The target is a B30.2/SPRY domain-containing protein from Clupeocephala.

Target sequence: MYFSSLLCSDACDLTLDPNTAHVKLSLSEDNRKVTYAKEKQPYPDHADRFEHQEQVLCKQSLTGHCYWEVEWSGMVNVAVTYKTVSRKGGTESWFGYNDKSWSLYCTHNRYTAWHNCMKTDIPVLSPLSNRVGVYLDVSAGTLSFYIVSDTHTLTHLHTFNTTFTEPLYAGFRAHESSLTLCKIE

Starting binder sequence: MSLEEELEFLLEKFKDHPKYKEAEELLDIVKKALKKGDDDLKSAAAEYFDEWMHDNMQKIQKIKDNPEEMLNLYAEFFRELIMLLYSKN

All structures and binding effects described here are computed predictions, and however plausible, none has been measured.

Q: Trial 1 mutates the binder's Glu6 to Ser, Asp50 to Ser and Asp55 to Glu. On the target, Glu6 sits near the like-charged Glu176, Asp50 touches Met75 and bonds to Tyr105 and Arg173, and Asp55 forms salt bridges with Arg110 and Lys119. What happens?

A: The set is predicted to be strongly deleterious, and the binder cannot be placed reliably. Ser50 cannot form a salt bridge, which may outweigh any relief from repulsion at position 6.

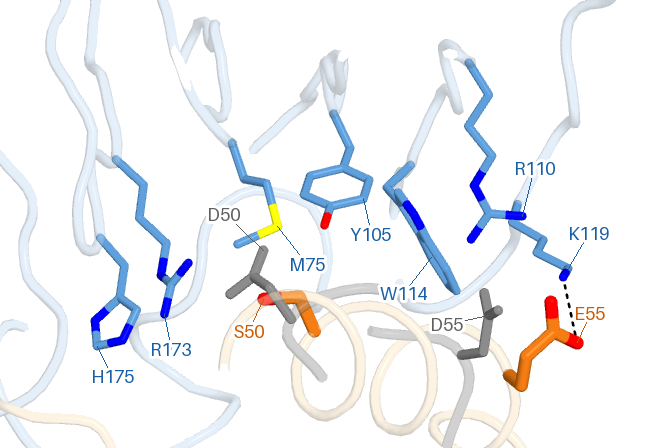
Asp50 to Ser and Asp55 to Glu near the target's Arg173, Arg110 and Lys119, with old side chains gray, new ones orange and target residues blue. Here and below, any dashes link polar atoms that lie close in one sampled model; the description keeps to bonds found in a majority of the models.

Q: Trial 2 combines Glu51 to Ser, Asp55 to Glu and Gln61 to Glu, all in the binder's third helix. Glu51 hydrogen-bonds to the target's Tyr105 and Thr107, Asp55 pairs with its Arg110 and Lys119, and Gln61 touches its Thr91. How does this fare?

A: It is predicted to weaken binding, and the modelled arrangement is uncertain. Serine may be too short to replace Glu51, though the other mutations could contribute.

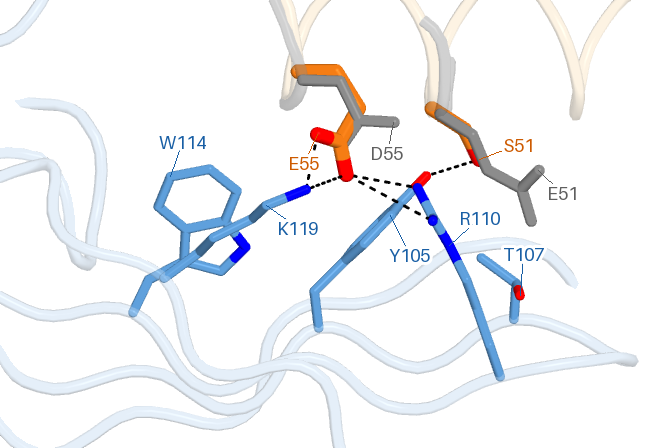
Glu51 to Ser and Asp55 to Glu near the target's Tyr105, Thr107 and Arg110.

Q: What follows in trial 3 from Glu6 to Arg, Glu47 to Pro and Asp50 to Gly? Glu6 lies near the target's Glu176, Glu47 meets its Met75, Thr107 and His108, and Asp50 pairs with its Arg173.

A: The predicted effect is strongly negative, with no dependable docking. Proline and glycine both tend to destabilize helices, so the third helix may suffer as well as losing contacts.

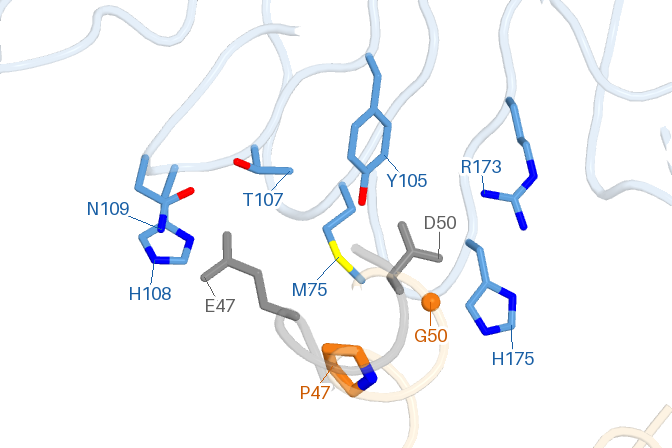
Glu47 to Pro and Asp50 to Gly near the target's Met75, His108 and Arg173.

Q: Trial 4 tries Glu6 to Val, Glu51 to Met and Gln61 to Ala. These residues respectively face the target's Glu176, bond to its Tyr105 and Thr107, and touch its Thr91. What do nonpolar replacements do?

A: They are predicted to diminish binding sharply, leaving the binder's position unresolved. Methionine has glutamate's reach without its polar tip, one possible cause among these mutations.

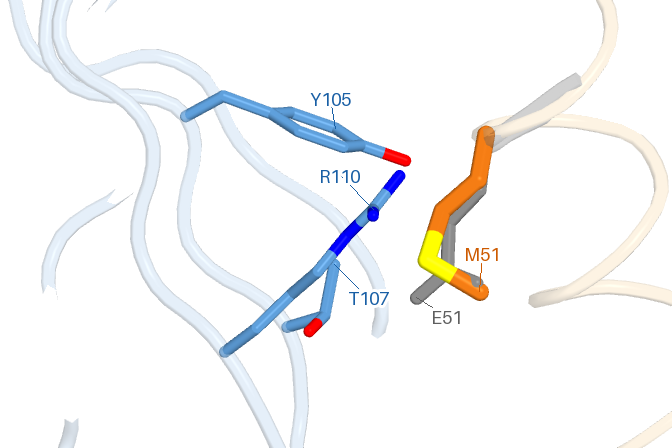
Glu51 to Met near the target's Tyr105, Thr107 and Arg110.

Q: Trial 5 makes only Asp55 to His, at the residue paired with the target's Arg110 and Lys119. What is the result?

A: The mutation is predicted to be strongly deleterious, and no trustworthy complex emerges. This basic patch probably needs the negative charge that histidine lacks.

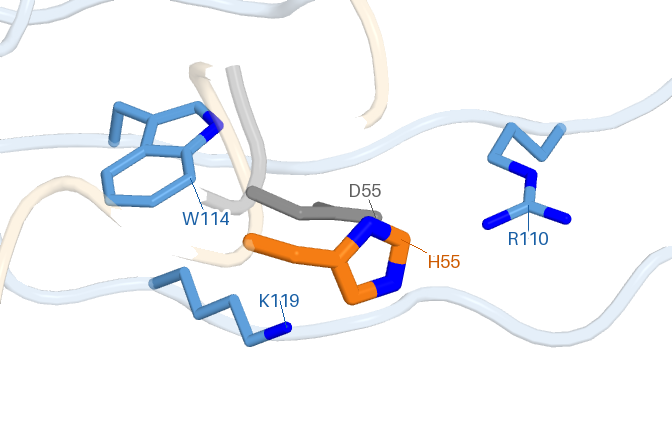
Asp55 to His near the target's Arg110 and Lys119.

Q: Trial 6 introduces Glu6 to Phe, Asp50 to Ser and His54 to Gln. Glu6 neighbors the target's Glu176, Asp50 pairs with its Arg173, and His54 nestles among its Trp94, Tyr97, Tyr105 and Trp114. How does the binder respond?

A: The combination is predicted to weaken binding greatly, with an unreliable placement. Losing the Asp50 salt bridge could be responsible, so glutamine cannot be judged separately.

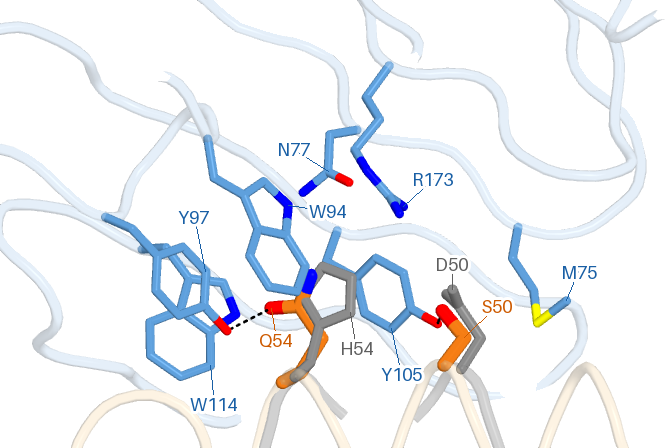
His54 to Gln and Asp50 to Ser near the target's Trp94, Tyr105 and Arg173.

Q: In trial 7, what comes of Glu47 to Asp alone? Glu47 rests against the target's Met75 and Thr107 and hydrogen-bonds to its His108 backbone.

A: The predicted effect is negative, and the docking becomes doubtful. The charge is unchanged, so aspartate's shorter reach or poorer helix propensity may be the cause.

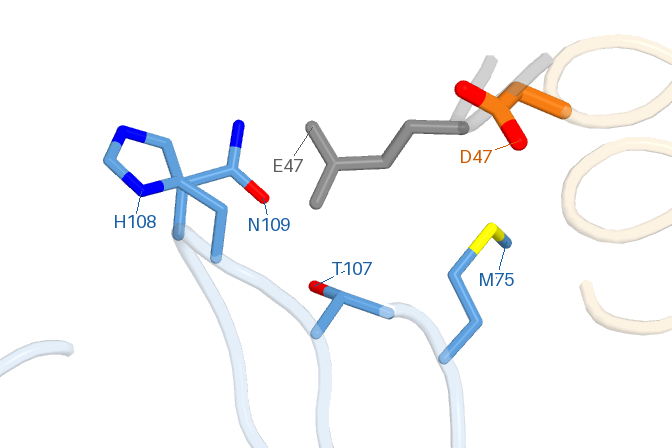
Glu47 to Asp near the target's Met75, Thr107 and His108.

Q: Trial 8 brings Met1 to Gln, Glu47 to Tyr and Asp55 to Ser. On the target, Met1 grazes Lys24 and Glu176, Glu47 contacts Met75, Thr107 and His108, and Asp55 pairs with Arg110 and Lys119. What is the effect?

A: The set is predicted to diminish binding, without a clear bound arrangement. Removing the charge at position 55 is a plausible contributor, as in trial 5.

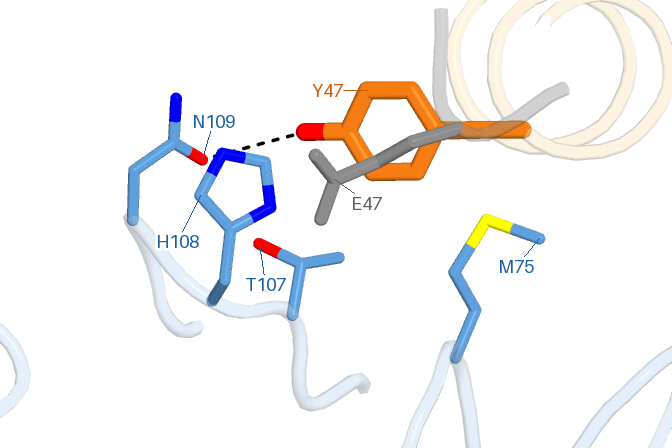
Glu47 to Tyr near the target's Met75, Thr107 and His108.

Q: Trial 9 makes His54 to Arg, Asp55 to Arg and Gln58 to Asp. His54 occupies the target's aromatic pocket, Asp55 faces its Arg110 and Lys119, and Gln58 touches its Cys117. How does this turn out?

A: It is predicted to be strongly deleterious, and the model settles on no reliable complex. Arg55 would probably repel the basic patch, while Arg54 may crowd the pocket.

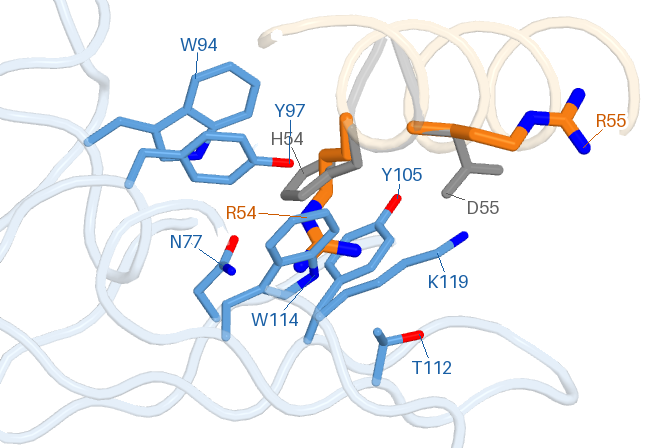
His54 to Arg and Asp55 to Arg, laid onto the baseline's pose, near the target's Tyr105, Trp114 and Lys119.

Q: Trial 10 tests His54 to Tyr alone. His54 touches the target's Trp94, Tyr97, Tyr105 and Trp114, and its backbone hydrogen-bonds to Tyr97. What does tyrosine do here?

A: It is predicted to weaken binding greatly, and the binder's location is uncertain. Despite the aromatic surroundings, there may be too little room for a larger ring.

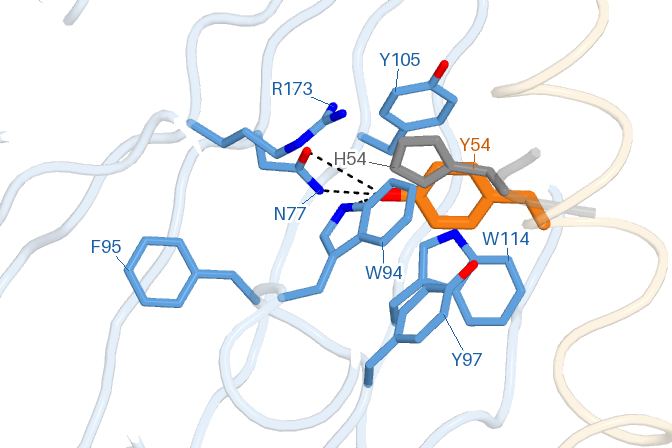
His54 to Tyr among the target's Trp94, Tyr97, Tyr105 and Trp114.

Q: Trial 11 tests His54 to Asn alone, amid the same target aromatics. What does asparagine do here?

A: It is predicted to boost binding greatly, and this design becomes the baseline. Asn54 hydrogen-bonds to the target's Thr112 and Trp114 and touches its Tyr105, while its backbone bonds to the target's Tyr97 and Lys119. A compact amide seems to suit the pocket's polar groups.

The binder also shifts. Its Met1 and Glu6 now meet the target's His52, with Glu6 moving away from the target's Glu176, and its Glu47 lets go of the target's Thr107 and His108.

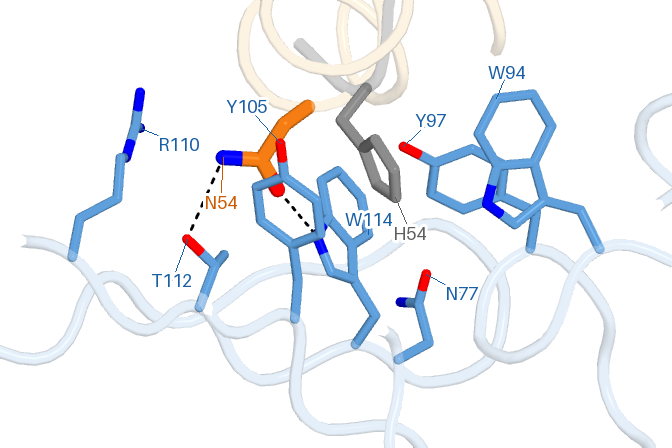
His54 to Asn among the target's Tyr97, Tyr105, Thr112 and Trp114.

Q: Trial 12 makes Glu47 to Ile on the new baseline, where Glu47 touches only the target's Met75. What changes?

A: The mutation is predicted to be neutral, so Glu47 stays. Isoleucine keeps the Met75 contact, suggesting that nonpolar contact is enough here since the shift.

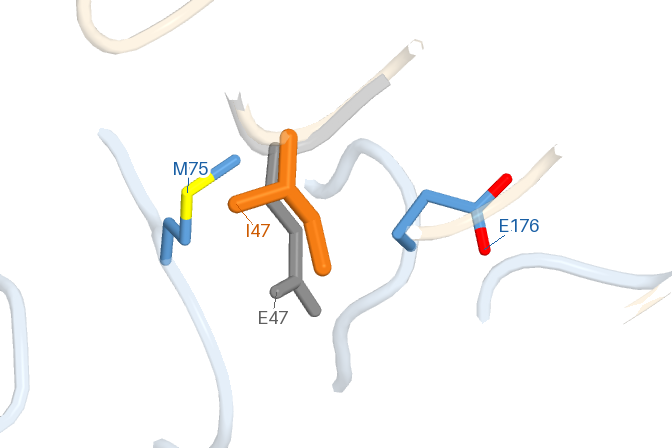
Glu47 to Ile near the target's Met75 and Glu176.

Q: Trial 13 combines Glu6 to Gln, Glu51 to Tyr and Gln61 to Glu. On the target, Glu6 hydrogen-bonds to His52, Glu51 now bonds to Tyr105 and forms a salt bridge with Arg110, and Gln61 touches Cys117. What results?

A: The predicted effect is strongly negative, with no credible placement. Tyr51 adds bulk and cannot keep the salt bridge, a likely cost that is not tested separately.

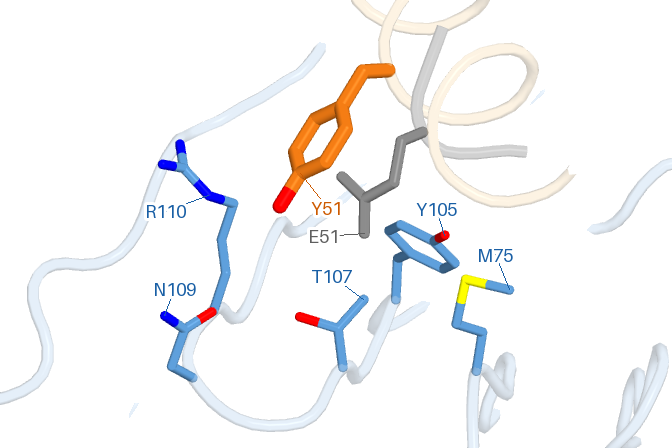
Glu51 to Tyr near the target's Met75, Tyr105 and Arg110.

Q: What about trial 14, Asn54 to Ser, at the residue hydrogen-bonded to the target's Thr112 and Trp114?

A: It is predicted to diminish binding sharply, and the docking is no longer dependable. Being small and polar seems insufficient, as serine probably cannot span the same partners.

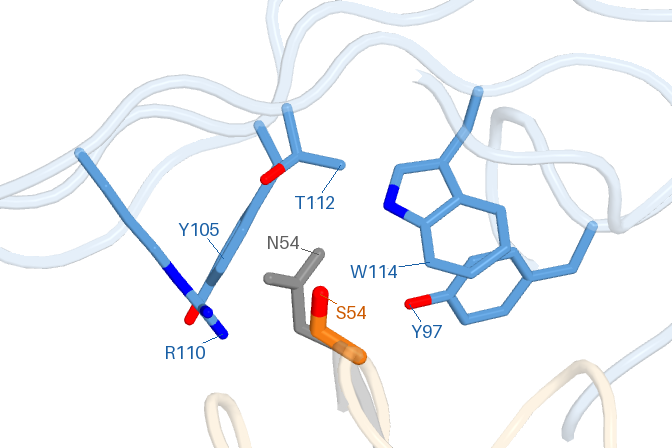
Asn54 to Ser near the target's Thr112 and Trp114.

Q: Trial 15 makes Phe9 to Tyr in the first helix, with Phe49 to Tyr and Gln58 to Glu in the third. On the target, Phe9 touches His52, Phe49 touches Trp94, and Gln58 lies along Trp114, Met118 and Lys119, bonding to the Lys119 backbone. How do these fare?

A: Together they are predicted to strengthen binding, and all enter the baseline. The earlier contacts persist, and Tyr9 adds a hydrogen bond to the target's Gly90 backbone. That bond may help, as may the charge of Glu58 near the target's Lys119, but no mutation can be credited alone.

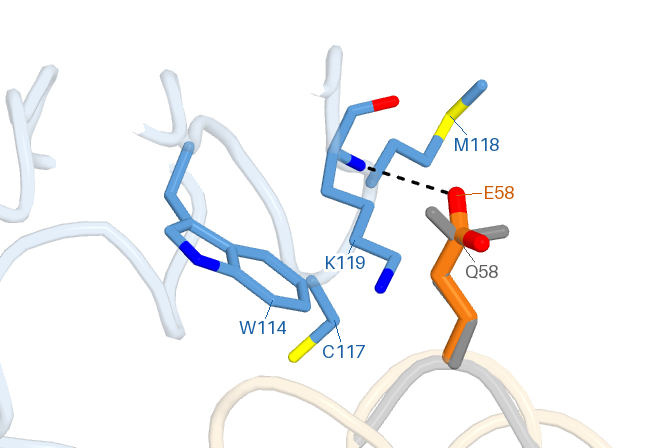
Gln58 to Glu beside the target's Trp114, Met118 and Lys119.

Q: Trial 16 tries Tyr9 to His, Asp50 to Tyr and Met53 to Val. On the target, Tyr9 contacts His52 and Gly90, Asp50 bonds to Arg173 and His175, and Met53 lies against Trp94 and Tyr97. What is the outcome?

A: The set is predicted to be deleterious, so the baseline stands. His9 makes no lasting target contact. Tyr50 touches the target's Trp94, Arg173 and His175, but trades the Arg173 salt bridge for a hydrogen bond. Val53 keeps its aromatic neighbors but loses a backbone bond to the target's Tyr97. The binder's Met1, Glu6 and Ala46 also lose contacts, so the cost is probably shared.

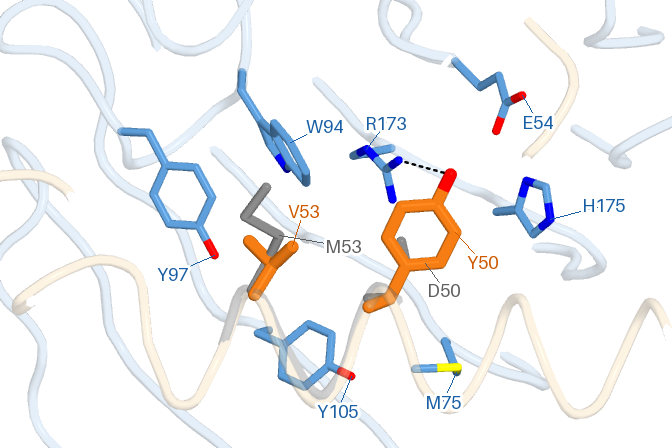
Asp50 to Tyr and Met53 to Val near the target's Trp94, Tyr97, Arg173 and His175.

Q: Which design is best overall?

A: The design from trial 15, carrying Phe9 to Tyr, Phe49 to Tyr, His54 to Asn and Gln58 to Glu. It is predicted to bind far better than the starting design, and its interface is modelled with confidence.

Final binder sequence: MSLEEELEYLLEKFKDHPKYKEAEELLDIVKKALKKGDDDLKSAAAEYYDEWMNDNMEKIQKIKDNPEEMLNLYAEFFRELIMLLYSKN

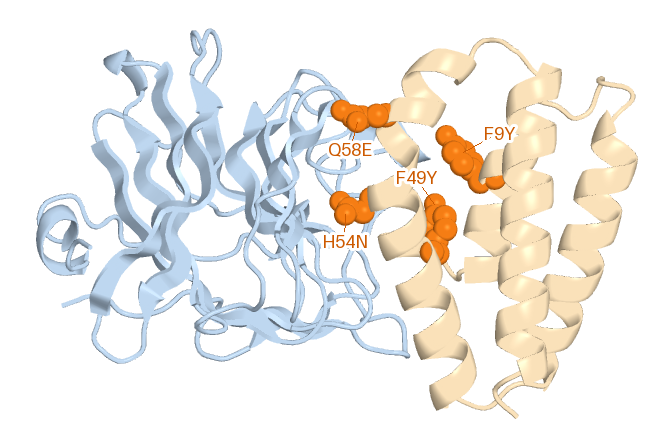
The final complex, with the target pale blue, the binder pale orange and side chains that differ from the start as orange spheres.

Q: What does this target want from a binder?

A: The predictions favor a helix with asparagine at position 54, hydrogen-bonded to the target's Thr112 and Trp114. Around it they favor acidic side chains, with Asp50 facing the target's Arg173 and Glu51 and Asp55 facing its Arg110. The binder's Tyr49, Met53 and Met57 cover the target's aromatic patch around Trp94 and Tyr97. Tyr9, reaching the target's His52 and Gly90, and Glu58, beside its Lys119, are favored as a group with Tyr49. In the final arrangement, position 47 accepts glutamate or isoleucine.

The predictions argue against larger residues or serine at position 54 and against losing the charge at 55. Replacing Asp50 or Glu51, or putting proline or glycine in this helix, also looks unfavorable, though that evidence comes only from combined mutations.